# Reshaping an antibody interface against Arabidopsis At4g17700

An arginine projects from a helix near the start of the target, the uncharacterized Arabidopsis thaliana protein At4g17700, and meets both chains of an antibody Fv. All the structures here are computational predictions, and each outcome is calculated from the modelled interface, not measured.

Target sequence: MEEYEFLVRVREAGGFDIEHLMDTKPSSCVIGCREFDNNDDYNAHIVLFARMGIHKYNMIQGTNLQLSCVEKYNYRSPRVYSAFYITLIAKDPDACNSLVTFQTRVVEEGFNMTKLSCNIARPKPGPQENAALPRHSVDLEPVDVFYKGSLPEWPPEDAFNDNI

Starting Fv: VH: EVQLVESGGGVVQPGRSLRLSCSASGFTFSDYDMSWVRQAPGKGLEWVAYISYDGSNTYYPDSVKGRFTISRDNSKNTLFLQMDSLRPEDTGVYFCARGWDYEYFDYWGQGTPVTVSS VL: DIQMTQSPSSLSASVGDRVTITCRASQDISNYLTWYQQTPGKAPKLLIYDASNLQTGVPSRFSGSGSGTDYTFTISSLQPEDIATYYCQQYYNLPYTFGQGTKLQIT

The predicted pose of the binder on its target:
Amino acid sequence: MEEYEFLVRVREAGGFDIEHLMDTKPSSCVIGCREFDNNDDYNAHIVLFARMGIHKYNMIQGTNLQLSCVEKYNYRSPRVYSAFYITLIAKDPDACNSLVTFQTRVVEEGFNMTKLSCNIARPKPGPQENAALPRHSVDLEPVDVFYKGSLPEWPPEDAFNDNI
Amino acid sequence: EVQLVESGGGVVQPGRSLRLSCSASGFTFSDYDMSWVRQAPGKGLEWVAYISYDGSNTYYPDSVKGRFTISRDNSKNTLFLQMDSLRPEDTGVYFCARGWDYEYFDYWGQGTPVTVSS
Amino acid sequence: DIQMTQSPSSLSASVGDRVTITCRASQDISNYLTWYQQTPGKAPKLLIYDASNLQTGVPSRFSGSGSGTDYTFTISSLQPEDIATYYCQQYYNLPYTFGQGTKLQIT
Repeated sequence: MEEYEFLVRVREAGGFDIEHLMDTKPSSCVIGCREFDNNDDYNAHIVLFARMGIHKYNMIQGTNLQLSCVEKYNYRSPRVYSAFYITLIAKDPDACNSLVTFQTRVVEEGFNMTKLSCNIARPKPGPQENAALPRHSVDLEPVDVFYKGSLPEWPPEDAFNDNI
Repeated sequence: EVQLVESGGGVVQPGRSLRLSCSASGFTFSDYDMSWVRQAPGKGLEWVAYISYDGSNTYYPDSVKGRFTISRDNSKNTLFLQMDSLRPEDTGVYFCARGWDYEYFDYWGQGTPVTVSS
Repeated sequence: DIQMTQSPSSLSASVGDRVTITCRASQDISNYLTWYQQTPGKAPKLLIYDASNLQTGVPSRFSGSGSGTDYTFTISSLQPEDIATYYCQQYYNLPYTFGQGTKLQIT
């Protein structure tokens, strides 16, 4: 299978739920699927991106969702950029602390978070998630509008307390 | 600053060949995918070739497949387009464009004109 | 191949006007869409990627929206330097395809 053909299948699946495609991945294709692991070197990085996606959604939708945990993420990490498709659980304090599965795509250009962009931030679509879901891009300000210069401090200590 | 400079364009007769070059500077060339995009006089844009960062994947639209060959030399920061069996409809300005991961093109060169006519 | 249809093909407006250009894809392209600006005699310049994300250094008067097959590009307050041809491009699938372009002129 050609790399581009595989990537189209990833896009048809929406980018977040692709584990079933990985057996057909060409060796030249740089894609990884990871269950979130507190011992992962990327723990703090991924949690920051998850919070960034939630923050963008909250600002646009006027909500107050809070990160509960990260479930998994898929990434492509060529040398100059990394794209992360993160699946996480958010809590809604305004709906009796109900839990919602949430999806966000974050792209990092350069190293050390020089430029970040978030182009998907949404609750996971309902029972129709098995269809090829369109990538939702709400009319949002780019995240780099509210992250100019340095990034905010990391989330509470319990979010980053493990080996990283 | 990212810079892409095309060269090698000119006036050629149908059936002849031409080789375009694109010199890259201001970024690590071997980390990026590259494309060629052309624009016929007074017309829109048409993608004509794609090459991955390491050269392992190439793609072409049917309009040029079998006639055009994209290649790169990462040690010289140079992208190439070999155009064989040229036709009058290949006339246009040829741009090299930087991309990544089969995504959009974030930087374009200024283009080199190619005219195929008798 | 995914066909991209832009409308209108040409447009005249006054400085300060709100300008809207549309792009329709022949199939769902899931926001894999860019908008480029090409001033006469120059290379295209990326303005909007992923349908709605503004490229670094692009003025905030430019915006993009839409989903599925229907996408919209907006200039909130037209400036003299915005005279150009605007193109949408899908990158959902190969071959990459562009809209036919919208030529914008100032009255």

Numbering runs sequentially along each chain, and antibody residues are always marked heavy or light. That arginine, target Arg11, forms a salt bridge with heavy Glu103 and hydrogen bonds with the backbone of light Tyr91 and Tyr92. Heavy Tyr102 lies against Glu3, Tyr4 and Leu7 on the same target helix, while CDR-H1 and CDR-H3 cover the target loop bearing Arg79, Val80 and Tyr81.

## Heavy D33A + G99E + Y104W

For this variant, the interface is predicted to bind no differently, so the starting design remains the running best. None of the original residues holds a consistent contact, and of the replacements only heavy Trp104 grazes the target, at Glu109. The pose shifts, and heavy Asp101 ends up near the like charge of target Glu3.

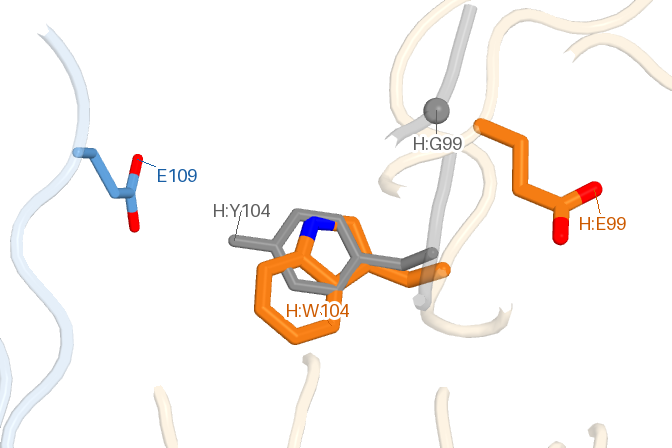
Heavy Y104W and G99E are shown with target Glu109, with old side chains in gray, new ones in orange and target residues in blue. Only one of the repeated predictions is pictured each time, with dashes for its possible hydrogen bonds; the text counts only contacts that most of the models share.

## Heavy Y32W + light N31S

This pair is likely a setback and is dropped. In CDR-H1, heavy Trp32 keeps the tyrosine's contact with target Val80 and also reaches Tyr81. In CDR-L1, light Ser31 preserves the hydrogen bond to the backbone of target Arg135 and adds packing there. These richer contacts do not explain the decline, and neither mutation can yet be blamed alone.

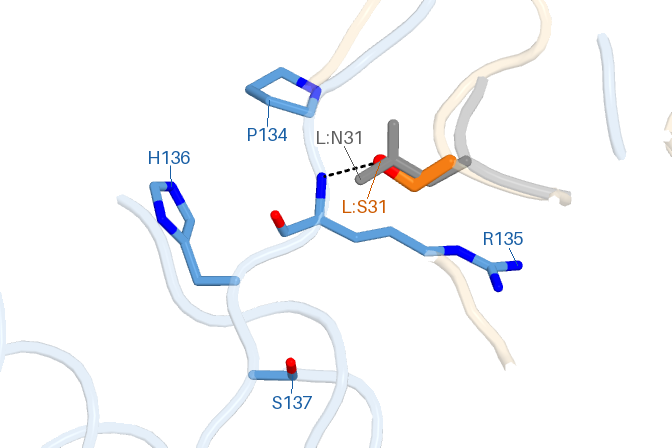
Light N31S is shown with target Pro134, Arg135, His136 and Ser137.

## Heavy D31E + light S30Y

Carrying these mutations, the modelled complex appears slightly more stable, and it becomes the running best. Heavy Glu31 stays against target Val80 but gives up the aspartate's salt bridge to Arg79. Light Ser30 only brushes target Arg135, whereas the tyrosine rests on Ala132 and makes a main-chain hydrogen bond with the Arg135 backbone. Better seating of CDR-L1 may outweigh the lost charge pair, though the effects are not separated.

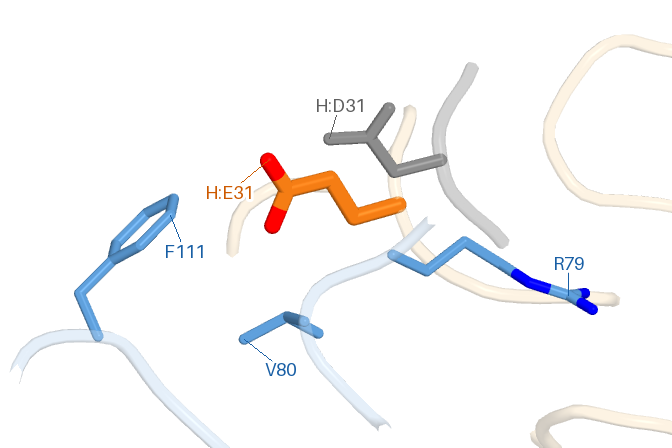
Heavy D31E is shown with target Arg79, Val80 and Phe111.

## Heavy Y32W + S52K

Predicted binding is about the same for this variant, and the running best stands. Heavy Ser52 in CDR-H2 has no regular partner, but lysine is long enough to pair with target Glu3, at the price of approaching the positive Arg79. Heavy Trp32 again spans target Val80 and Tyr81, while heavy Asn57 loses its hydrogen bond to target Glu3. Gains and costs may cancel.

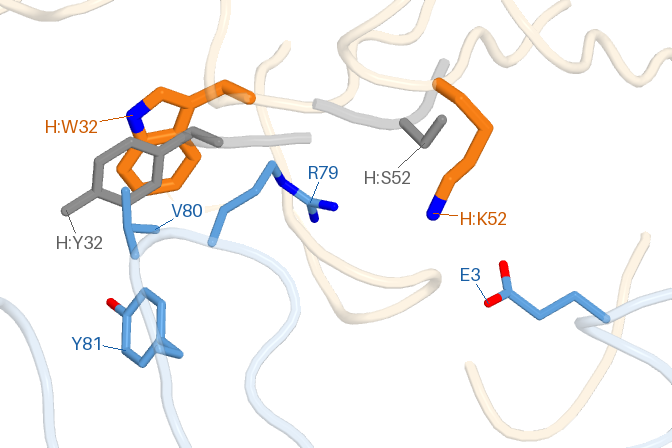
Heavy Y32W and S52K are shown with target Glu3, Arg79, Val80 and Tyr81.

## Heavy S52K + heavy W100R + light N31S

This combination is likely an improvement, and all three mutations carry forward. In CDR-H3, heavy Trp100 simply leans on target Tyr81. Arginine lies along both Val80 and Tyr81 and forms a salt bridge with target Glu109. Heavy Lys52 again pairs with target Glu3, while light residue 31 trades packing against target Pro134 for a glancing contact with Leu133.

The pose shifts, and heavy Glu103 loses its bridge to target Arg11. Matching the target's carboxylates with long, positive side chains plausibly explains the gain, but no single mutation can claim it.

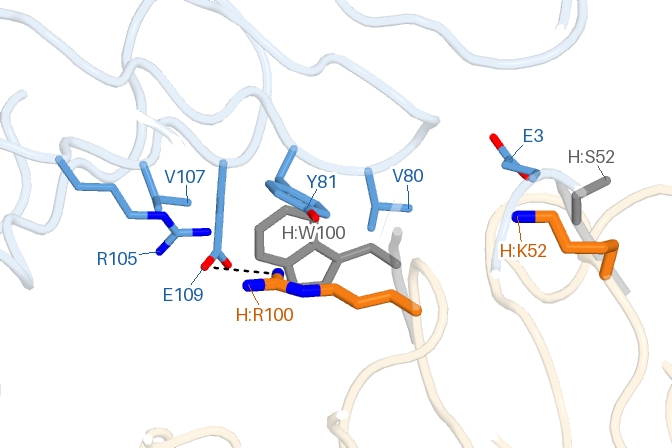
Heavy W100R and S52K are shown with target residues including Glu3, Val80, Tyr81 and Glu109.

## Heavy Y32W

With this mutation alone, the predicted complex appears less stable than the running best, so tyrosine stays. Either ring sits on target Val80, and the larger one finds no additional partner. Elsewhere, heavy Lys52 approaches the like charge of target Arg76, although heavy Glu103 gains a bridge to target Arg105. The contacts are mixed, but the cost traces to tryptophan, perhaps because its bulk disturbs neighbouring loops.

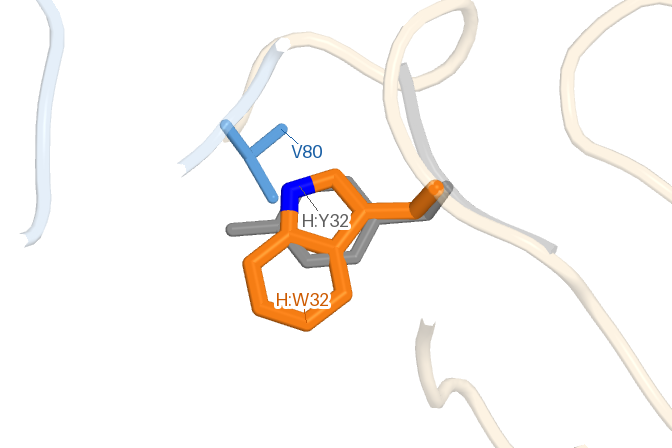
Heavy Y32W is shown with target Val80.

## Heavy E31D + P61A

This interface is expected to bind much as before, and neither mutation is kept. Heavy Asp31 recovers its packing and salt bridge with target Arg79 while retaining Val80. Heavy position 61, in the framework, makes no lasting contact as proline or alanine. The restored bridge brings no evident benefit, possibly because pairing charges also means stripping away their water.

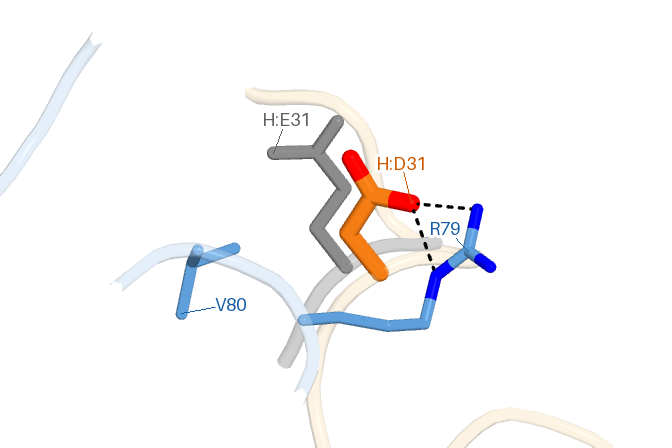
Heavy E31D is shown with target Arg79 and Val80.

## Heavy Y32W + light D28G

These mutations are likely a step backward and are left behind. Heavy Trp32 again touches only target Val80, and glycine removes the faint contact between light Asp28 and target Ala132. Packing also disappears between heavy Tyr59 and target Tyr4, heavy Asp101 and target Tyr81, and light Asn93 and target Val8. The result fits the cost of tryptophan alone, leaving glycine's share unknown.

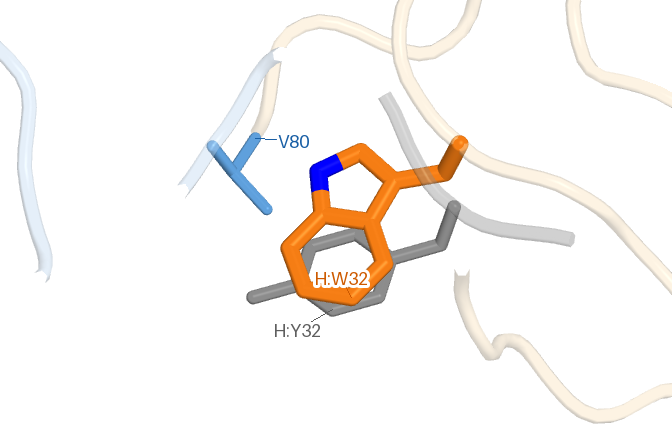
Heavy Y32W is shown beside target Val80.

## Heavy Y32M + R100H + Y102V

Carrying this set, the computed complex appears far less stable, and the running best is unchanged. Heavy Met32 still covers target Val80. Heavy His100 retains target Val80 and Tyr81 but, shorter than arginine and mostly neutral, loses the bridge to Glu109. Heavy Val102 keeps target Tyr4, Leu7 and the backbone hydrogen bond to Arg11, yet loses the tyrosine's packing and hydrogen bond with Glu3.

The pose also moves. Losing these links to the target's glutamates probably matters, although the damage cannot be divided among the mutations.

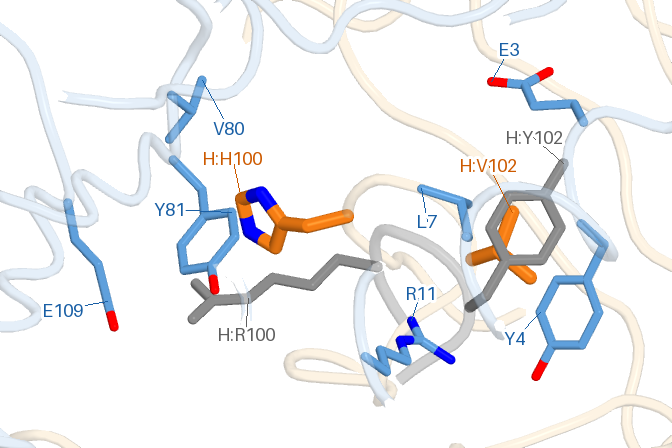
Heavy Y102V and R100H are shown with target Glu3, Tyr4, Leu7, Arg11, Val80, Tyr81 and Glu109.

## Heavy D33A + G99E

For this variant, the interface is predicted to bind slightly better, making it the running best. Neither position engages the target consistently before or after, so the effect is presumably indirect. In the shifted pose, heavy Lys52 settles against target Glu3. Heavy Asp101 gains a backbone hydrogen bond to target Arg76, though it leaves Tyr81 and nears Glu3. The same pair gives no gain alongside heavy Y104W in the starting design, suggesting that its value depends on context.

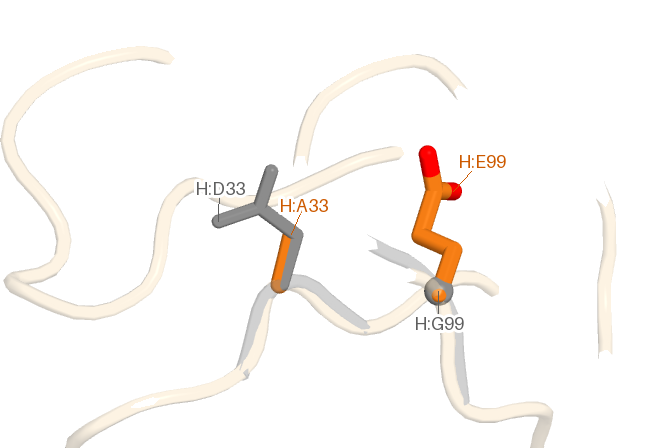
Heavy D33A and G99E are shown with the old binder laid onto the new pose and no target residue close enough to draw.

## Heavy E31D + heavy Y32W + light Y30R

This trio is likely a wash and is not adopted. Heavy Asp31 adds a salt bridge to the existing contact with target Arg79, and heavy Trp32 remains on target Val80. Light Arg30 keeps the tyrosine's contact with target Glu12 and extends to Ala132, hydrogen bonding to its backbone. These additions may offset a penalty from tryptophan.

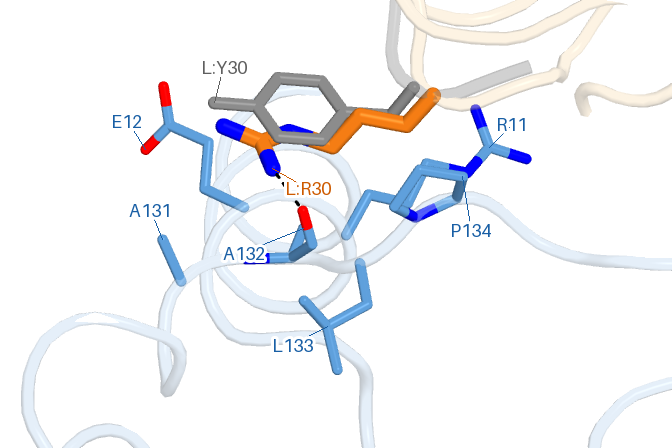
Light Y30R is shown with target Arg11, Glu12 and Ala131 through Pro134.

## Heavy Y102W

With this mutation, the modelled complex appears slightly less stable than the running best, so tyrosine is retained. Like valine, heavy Trp102 preserves the contacts with target Tyr4, Leu7 and Arg11 but loses those with Glu3. The pose shifts, and heavy Lys52 also stops packing against that glutamate. Tyrosine seems to suit this spot by combining a ring for the helix's hydrophobic face with a hydroxyl for the neighbouring acid.

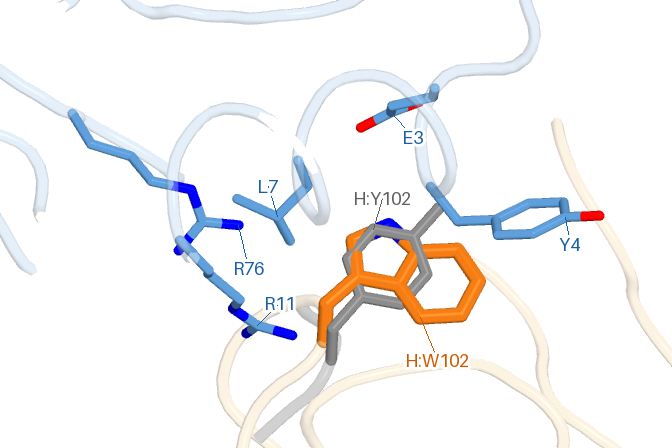
Heavy Y102W is shown with target Glu3, Tyr4, Leu7, Arg11 and Arg76.

## Light S31N + N53T

Computed binding is essentially unchanged for this variant, and the running best holds. Light residue 31 rests against target His136 as either serine or asparagine. In CDR-L2, light Thr53 loses the asparagine's marginal contacts with target Asn119 and Asp144. The pose shifts and target Arg135 gains partners, including a salt bridge with heavy Glu103, without a net benefit.

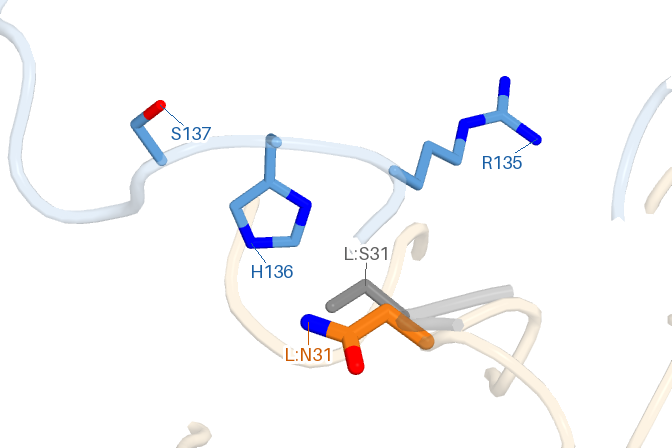
Light S31N is shown with target Arg135, His136 and Ser137.

## Light Y30R

This mutation is likely neutral and is not carried forward. Light Arg30 lies against target Glu12 as tyrosine does, adding a hydrogen bond to its backbone and a salt bridge to target Asp162. In the altered pose, neighbouring CDR-L1 residues also meet the target's C-terminal tail. The contacts do not explain why nothing is gained.

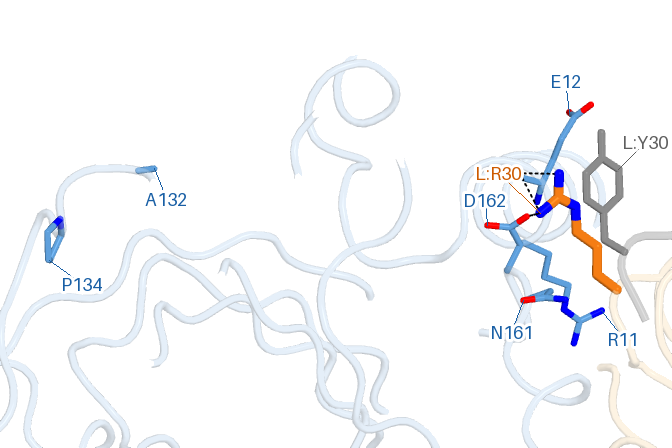
Light Y30R is shown with target Arg11, Glu12, Ala132, Pro134, Asn161 and Asp162.

## Heavy D31E + D33A + S52K + G99E + W100R with light S30Y + N31S

The best design overall is the one completed by heavy D33A + G99E. It is predicted to bind far better than the starting Fv, with moderate confidence in the modelled interface.

Final Fv: VH: EVQLVESGGGVVQPGRSLRLSCSASGFTFSEYAMSWVRQAPGKGLEWVAYIKYDGSNTYYPDSVKGRFTISRDNSKNTLFLQMDSLRPEDTGVYFCARERDYEYFDYWGQGTPVTVSS VL: DIQMTQSPSSLSASVGDRVTITCRASQDIYSYLTWYQQTPGKAPKLLIYDASNLQTGVPSRFSGSGSGTDYTFTISSLQPEDIATYYCQQYYNLPYTFGQGTKLQIT

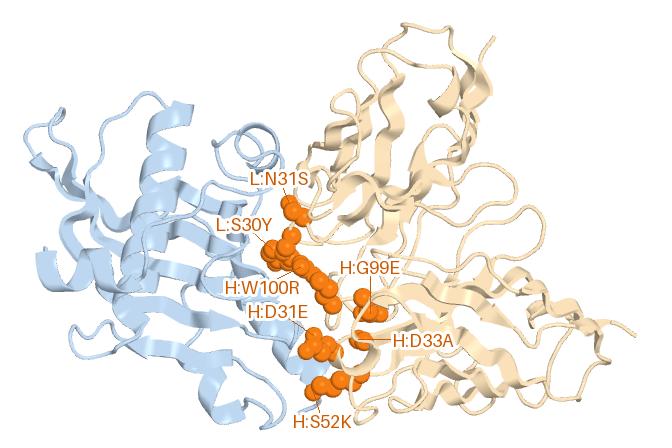
The whole final complex is shown with the target in pale blue, the binder in pale orange and side chains that differ from the start as orange spheres.

The predictions favor a binder that covers both the target's N-terminal helix and its loop around Val80. On the helix, tyrosine is preferred at heavy 102, where it reaches target Glu3 as well as Tyr4 and Leu7. CDR-L3, unchanged throughout, holds target Arg11 through its backbone and covers Tyr4 and Val8. Long, positive side chains at heavy 52 and 100 appear to suit target Glu3 and Glu109, though their benefit is seen only in combination. Acidic residues at heavy 101 and 103 pair with target Arg76, with no alternatives tested.

Tyrosine is also favored at heavy 32, against target Val80, and alanine at heavy 33 with glutamate at heavy 99 offers a small, probably indirect gain. The edges look more permissive: light 30 accepts tyrosine or arginine, light 31 serine or asparagine, and heavy 31 either acid. The predictions argue against tryptophan at heavy 32 or, more mildly, heavy 102, against giving up the links to target Glu3 and Glu109 together, and against assuming that an extra salt bridge at the rim makes a better interface.